# Fitting a minibinder to a response regulator receiver protein

A surface that mixes greasy side chains with exposed backbone poses a double problem. A binder must cover the nonpolar groups, yet any polar group it buries loses its hydrogen bonds to water and needs a new partner. The site considered here, on a response regulator receiver protein from Pseudodesulfovibrio, is such a surface, with methionines and a phenylalanine lying near a glycine-containing loop.

The target sequence is: MLIVIASPRSQQLGTFLAQLKRLKGCELVFAPTASATLEIVRTGAPAFAIIDEGLPDADPLKLVTDIMMVNAMVNTAVVSPLTDEEFHEASEGLGILAAIPPTPDEEDGKRIAEIFSRFV

The starting design, a helical minibinder of 66 residues, is: SDEIARQQMKKAHRYFDLLKENYDFPPEIIEYMEELLEELSDENVFDVMEEINEIVKEYLKEYLNQ

In silico complex, binder last:
């Protein structure tokens, strides 16, 4: 399964990403911009996309919407500093599987990997 | 889970609204998508999403030249 990591700082996410790599058949593809992310979605049909903060060319929720317009079958998780309640209100209707804290740790990686495993 | 399926049903409705806002589909395509959405359930939501996604990809392929 292919997971797109849309992030300007993927080198800083090693502990979190290591847990995702433990999923069987998992391949990570890295995109430093929203534009690069959308090209991968268009050509690679990823099962999942993880969308970080700080992309130079789109807000995270805008990118989720753009991904949906290209391929609605891509499942997403989003890095956000919002509380669960705030995030739910901001993201309603976008089908986002989970929010990820801005400094995700090993336990966050295990949690996201478990959620993704339900879709394979 | 039921919660994930429920979220995906909301996504299906949001997706349909966005499609109507951004593209000028023929009425018969819109009506077909509406019929699929009327029958959404926890059991079929992923199949419905896949079908709508395929209709959109095929229809927009020539229109968007992508």
């Amino acid at each position: 399964m292919l997971i797109v990591i849309a992030s300007p700082r993927s080198q800083q996410l090693g502990t979190f990403l290591a847990q995702l790599k433990r999923l069987k058949g998992c391949e990570l593809v890295f995109a430093p911009t929203a534009s690069a992310t959308l090209e991968i979605v268009r050509t690679g049909a990823p099962a999942f996309a993880i969308i970080d903060e700080g992309l130079p060319d789109a807000d995270p929720l805008k990118l989720v919407t753009d991904i949906m317009m290209v391929n609605a079958m891509v499942n997403t998780a989003v890095v956000s500093p919002l509380t669960d309640e705030e995030f739910h209100e901001a993201s309603e209707g976008l089908g986002i599987l989970a929010a990820i804290p801005p400094t995700p740790d090993e336990e966050d990686g295990k949690r996201i990997a478990e959620i993704f495993s339900r879709f394979v | 889970s039921d919660e994930i399926a429920r979220q995906q049903m909301k996504k299906a409705h949001r997706y349909f609204d966005l499609l109507k806002e951004n593209y000028d589909f023929p009425p018969e395509i819109i009506e077909y998508m509406e019929e699929l959405l009327e029958e959404l359930s926890d059991e079929n939501v992923f199949d419905v999403m896949e079908e709508i996604n395929e209709i959109v990809k095929e229809y927009l392929k020539e229109y968007l030249n992508q």

Every structure and outcome described here is a computed prediction, and none has been measured. Each round applies one or more substitutions to the parent sequence, meaning the best design so far. Substitutions always refer to the binder.

Round 1. Q8I and E50I put isoleucine in the binder's first and third helices. Gln8 only grazes target Asn75 and Gly95, while Glu50 rests against target Met73. It seems from the prediction that this variant binds far less strongly than the parent sequence, and it is set aside. Ile50 still meets Met73, but Ile8 brushes only Asn75, and binder Asn53 stops packing against target Ala72. A branched hydrocarbon may suit the polar surroundings of position 8 poorly, although neither substitution is tested alone.

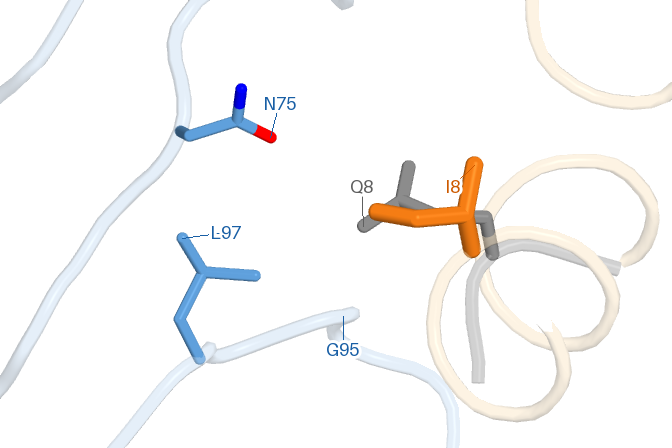
Q8I is shown near target Asn75, Gly95 and Leu97, with the old side chain in gray, the new one in orange and the target's residues in blue. These views use one predicted model apiece and draw its polar contacts as dashes; a bond that most other predictions lack is treated as absent in the text.

Round 2. Y15L and L18W redistribute bulk along the first helix. Tyr15 covers target Met68, Met69 and Ala72, and Leu18 just reaches target Thr65, Met68 and Met69. With both applied, predicted binding is greatly reduced, so the parent sequence stays. The variant has no reliable placement on the target. Aromatic rings pair well with methionine, so losing the tyrosine may be costly, or the tryptophan may crowd the interface.

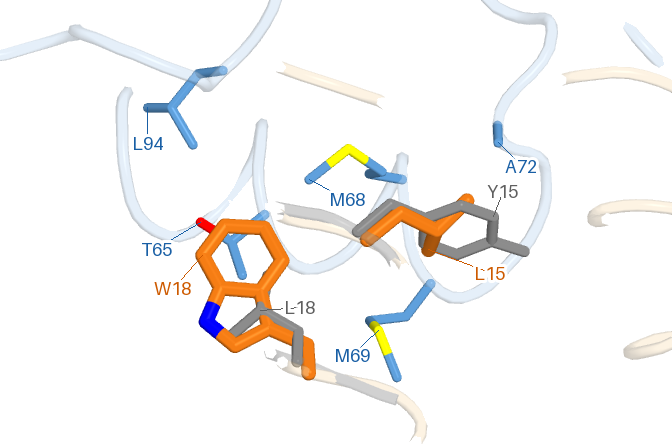
Y15L and L18W are shown with target Thr65, Met68, Met69, Ala72 and Leu94.

Round 3. The substitutions are K11L and M49V. Lys11 lies against target Met68, Leu94 and Gly95 and hydrogen-bonds to the backbone of Ala72 and Val74; Met49, in the third helix, skims target Ala72 and Met73. Provided both are present, the binder's hold is expected to loosen sharply, and they are dropped. The bound arrangement is uncertain. Leucine offers hydrocarbon but cannot donate to backbone carbonyls as lysine does, which may account for some of the loss.

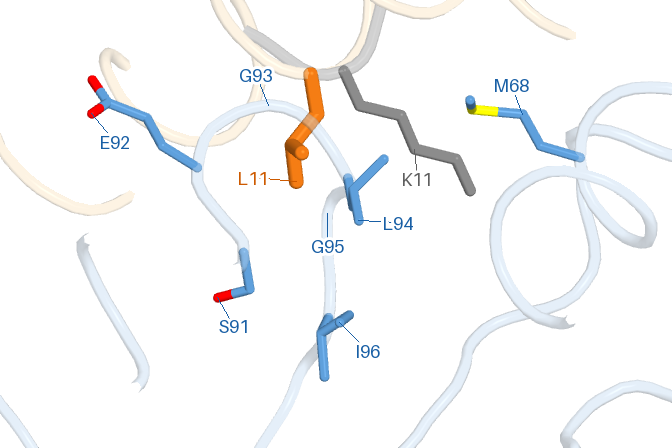
K11L is laid onto the earlier design's pose, beside target Met68 and the stretch from Ser91 to Ile96.

Round 4. Q8M, R14D and N22H all fall in the first helix. Arg14 leans on target Gly93 and Leu94, whereas Gln8 lightly touches target Asn75 and Gly95, and Asn22 grazes target Met69. In the model, this variant seems to bind much less strongly than the parent sequence and is discarded. No trustworthy complex emerges. One possible contributor is repulsion between the new aspartate and nearby target Glu92.

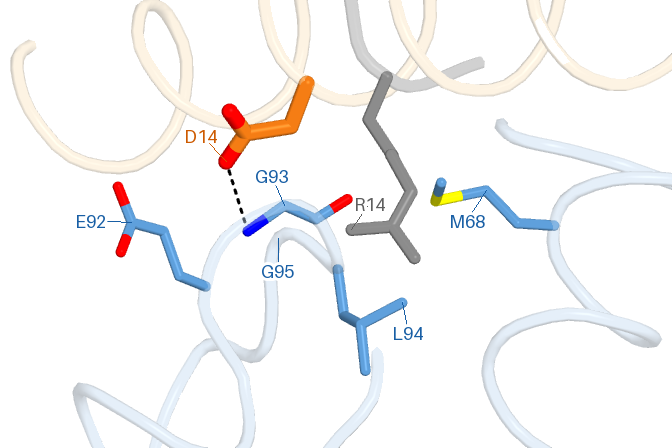
R14D is shown with target Met68 and the loop from Glu92 to Gly95.

Round 5. P27D replaces a second-helix proline that has no lasting contact with the target. With P27D applied, predicted binding is maintained, and the parent sequence is unchanged. Asp27 also stays clear of the target, which probably explains the tolerance. Binder Phe46 loses its contact with target Phe119, for no evident reason.

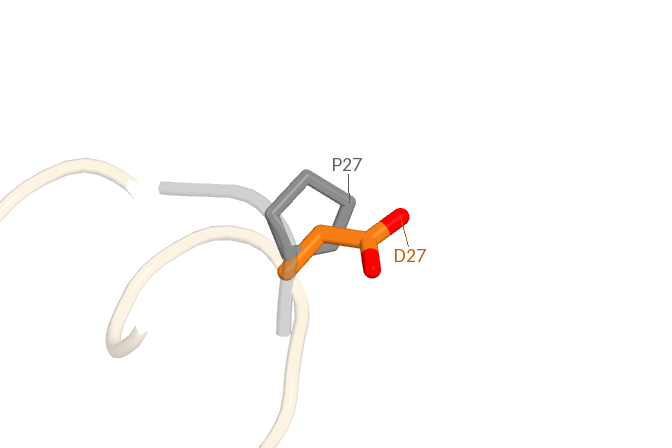
P27D is shown with no target residue close enough to be drawn.

Round 6. This round combines I4Y, K11W and E50I. Ile4 sits against target Phe119, Lys11 reaches past target Met68 and Leu94 to the backbone of Ala72 and Val74, and Glu50 meets target Met73. With all three present, the modelled hold loosens greatly, and none is kept. The binder cannot be placed with confidence. A rigid indole may fit badly where a slender lysine lies, but the other substitutions could also contribute.

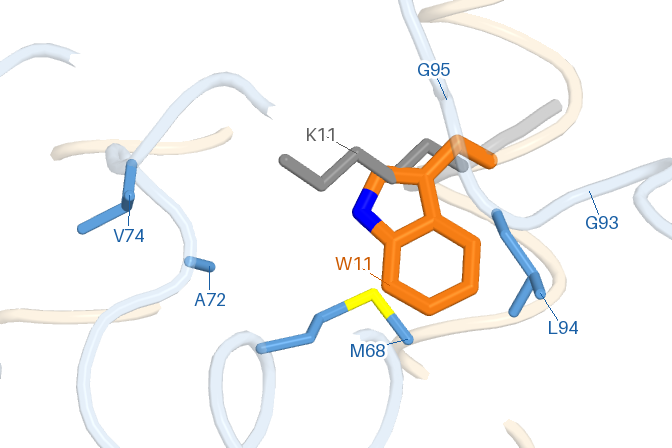
K11W is laid onto the earlier design's pose, among target Met68, Ala72, Val74 and Gly93 to Gly95.

Round 7. M49L alters the third-helix methionine that makes glancing contact with target Ala72 and Met73. It seems from the prediction that the M49L variant binds more strongly than the parent sequence, which it now replaces. Leu49 settles against Met73, and binder Leu18 comes to rest on target Met69. Leucine is similar to methionine in size but less flexible, so it may help seat the helices at a lower cost in lost motion.

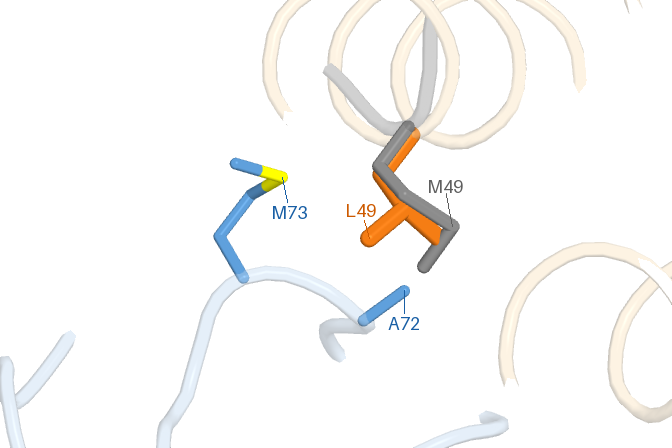
M49L is shown beside target Ala72 and Met73.

Round 8. S1Q, K11Y and L18M come next. Ser1 has no stable target contact, and Leu18 touches target Met69. Lys11 still lies along target Met68, Leu94 and Gly95 and bonds to the Ala72 backbone. With these applied, computed binding is reduced, and the parent sequence stands. Gln1 stays free, Tyr11 preserves the lysine's contacts and also presses on Ala72, and Met18 spreads over target Thr65, Met68 and Met69. However, binder Tyr15 leaves Met69, and binder Gln8 loses a hydrogen bond to the Gly95 backbone. The new side chains may gain their contacts at their neighbours' expense.

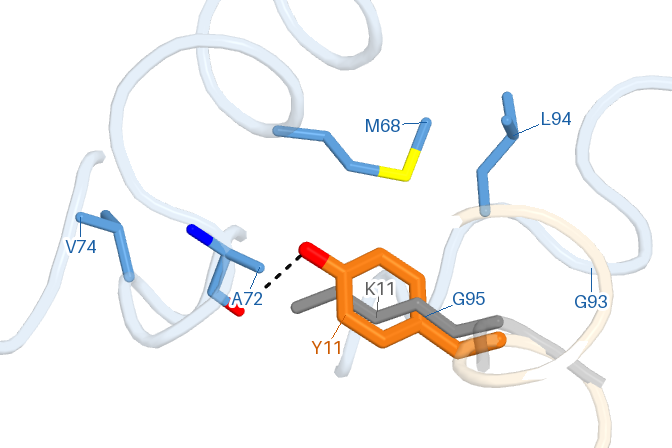
K11Y is shown with target Met68, Ala72, Val74 and Gly93 to Gly95.

Round 9. Q7D is paired with D42E. Gln7, in the first helix, only brushes target Gly95, and Asp42, in the third, has no persistent target contact. Provided both are present, the hold is predicted to tighten, and both enter the parent sequence. Asp7 hydrogen-bonds to the backbone of target Gly93 and Gly95. Binder Gln8 packs against Gly95, while binder Arg14 withdraws from Gly93. A short carboxylate is a good acceptor for backbone NH groups, and Glu42 remains off the interface, so Asp7 offers a plausible explanation, though its effect is not isolated.

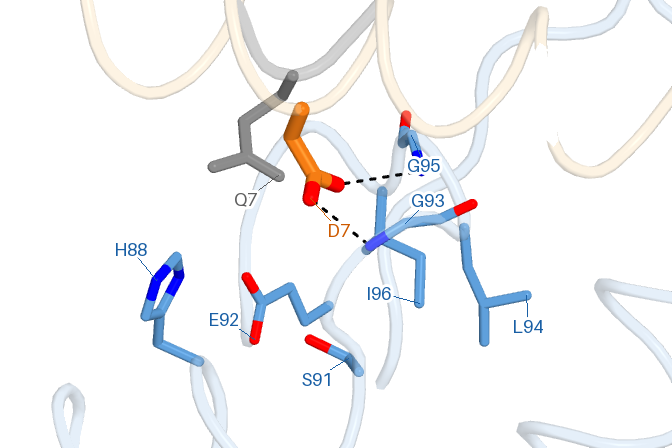
Q7D is shown with target His88 and the stretch from Ser91 to Ile96.

Round 10. The substitutions are N22K, S41T and F46L. Asn22 by now rests on target Met69, Ser41 occupies a loop without steady target contact, and Phe46 meets target Phe119. This variant seems, by prediction, to bind more strongly than the parent sequence, and all three are carried forward. Lys22 and Leu46 keep the same partners, and Thr41 gains none. Binder Gln8 loses its packing and hydrogen bond at target Gly95, and binder Asn53 its hydrogen bond to target Asn71. These contacts do not explain the improvement.

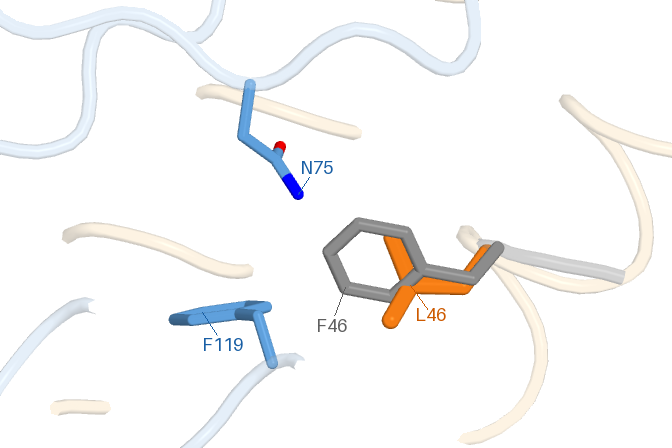
F46L is shown beside target Asn75 and Phe119.

Round 11. R14N shortens and neutralizes a side chain that lies against target Leu94. With R14N applied, modelled binding is maintained, and the parent sequence keeps arginine. Asn14 gives up that packing and hydrogen-bonds to the backbone of target Gly93, apparently an even exchange.

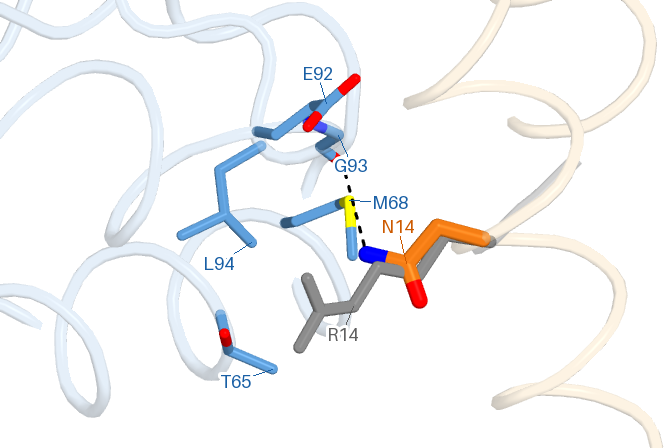
R14N is shown with target Thr65, Met68 and Glu92 to Leu94.

Round 12. I4M and K22M place methionine near each end of the first helix, where Ile4 contacts target Phe119 and Lys22 contacts target Met69. Provided both are present, the hold is expected to loosen, so neither is retained. The old contacts survive and Met4 also reaches target Leu97, while binder Gln8 and Asn53 regain hydrogen bonds to the target's Gly95 backbone and Asn71, respectively. The contacts leave the loss unexplained, a reminder that a busier interface need not be a better one.

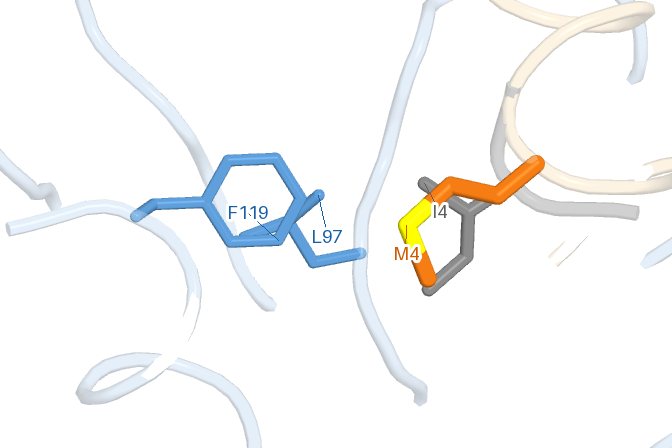
I4M is shown beside target Leu97 and Phe119.

Round 13. D2N and E50S remove two negative charges. Asp2 has no regular partner on the target, and Glu50 lies against target Met73. It seems from the model that this variant binds about as strongly as the parent sequence, which is retained. Asn2 remains free and Ser50 still touches Met73, suggesting that this contact needs neither a charge nor a long side chain.

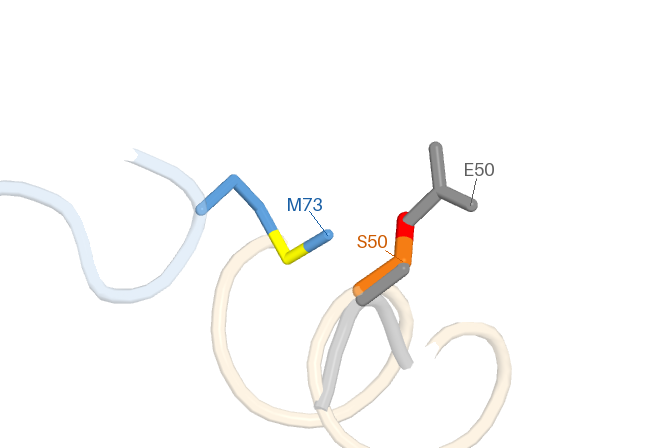
E50S is shown beside target Met73.

Round 14. D7K, Y15F and L19F alter the first helix. Asp7 bonds to the backbone of target Gly93 and Gly95, Tyr15 covers target Met68, Met69 and Ala72, and Leu19 touches Met69. With these applied, predicted binding is reduced, and the variant is set aside. Lys7 bonds instead to the backbone of target Ile96, and Phe19 keeps Met69 while Phe15 loses it. Binder Gln8 and Lys11 gain contacts, but binder Lys10, Arg14 and Asn53 stop packing against target Glu92, Leu94 and Met73, respectively. Exchanging an acceptor for a donor at position 7 may shift the helix, as may the altered rings.

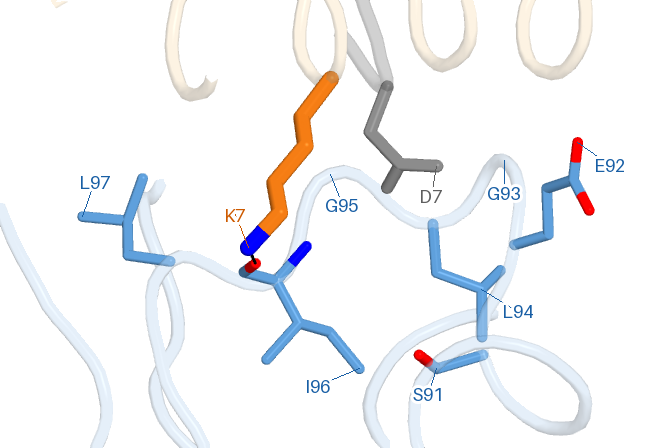
D7K is shown along the target stretch from Ser91 to Leu97.

Round 15. This round brings D7Q, H13K and N53Y. Asp7 engages the backbone of target Gly93 and Gly95, and His13 has no settled contact. Asn53 packs against target Ala72 and Met73 and hydrogen-bonds to the Ala72 backbone. With all three present, the computed hold loosens, and the parent sequence stays. Gln7 bonds only to Gly93, Lys13 remains free, and Tyr53 covers target Asn71, Ala72 and Met73 without the backbone bond. Binder Gln8 gains hydrogen bonds to target Asn75 and Gly95, and binder Leu49 recovers a lapsed contact with Met73. These gains perhaps fail to repay the bonds lost at positions 7 and 53.

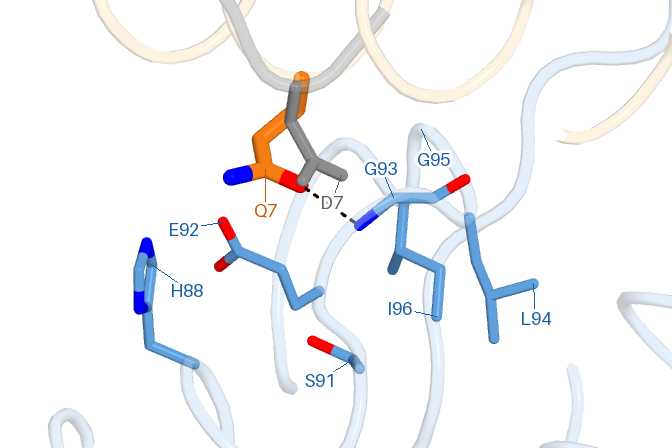
D7Q is shown with target His88 and the stretch from Ser91 to Ile96.

Round 16. The substitutions are I4Q, K11L and L18V. Ile4 touches target Phe119, Leu18 touches target Met69, and Lys11 combines packing at target Met68, Leu94 and Gly95 with its bond to the Ala72 backbone. The variant is predicted to bind far less strongly than the parent sequence and is dropped. Its position on the target is unresolved, as in the earlier round containing K11L. That casts suspicion on the missing lysine, though less hydrocarbon at positions 4 and 18 may matter too.

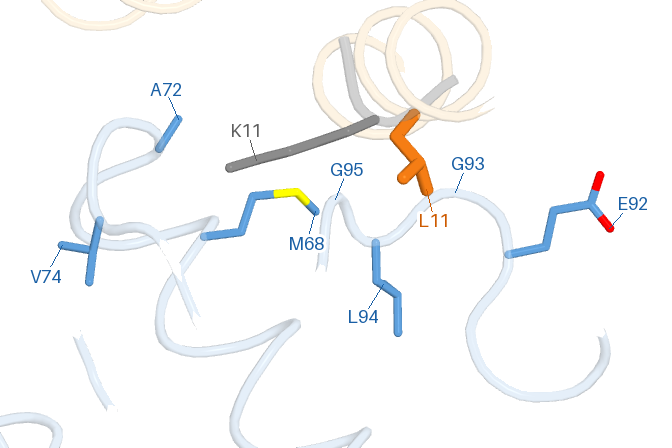
K11L is laid onto the earlier design's pose, with target Met68, Ala72, Val74 and Glu92 to Gly95.

The best design is the one from round 10, carrying Q7D, N22K, S41T, D42E, F46L and M49L. It is predicted to bind far better than the starting design, and its interface is modelled with confidence.

Its sequence is: SDEIARDQMKKAHRYFDLLKEKYDFPPEIIEYMEELLEELTEENVLDVLEEINEIVKEYLKEYLNQ

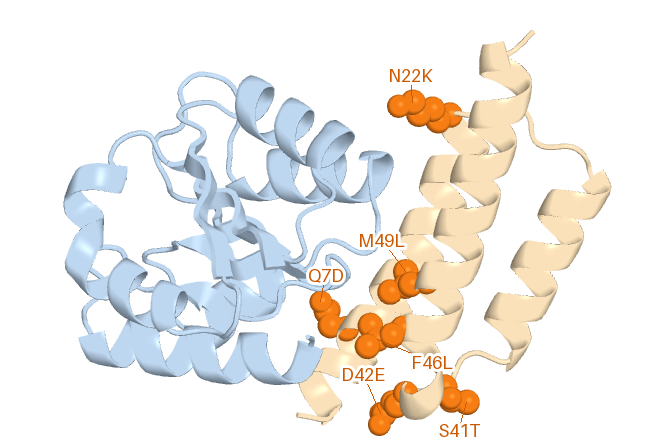
The whole final complex is shown with the target in pale blue, the binder in pale orange and the side chains that differ from the start as orange spheres.

The predictions favor a binder that gives this target's loop backbone polar partners: aspartate at position 7 for target Gly93 and Gly95, and lysine at 11 and asparagine at 53 for target Ala72. Binder Lys11 also lays its hydrocarbon stem along target Met68 and Leu94, while binder Lys10 forms a salt bridge with target Glu92.

Around these, the predictions favor tyrosine at 15 over target Met68 and Met69, leucines at 18 and 19 and lysine at 22 against Met69, and isoleucine at 4 and leucine at 46 against target Phe119. Leucine at 49 is the only substitution predicted to help on its own, although its packing against target Met73 does not persist. Position 14 tolerates asparagine, and position 50 serine.

The predictions argue most consistently against replacing binder Lys11 with leucine or an aromatic residue. They also discourage giving up binder Ile4, Asp7, Tyr15, Leu18 or Asn53. Because these warnings all come from combined substitutions, the share belonging to any one position remains uncertain.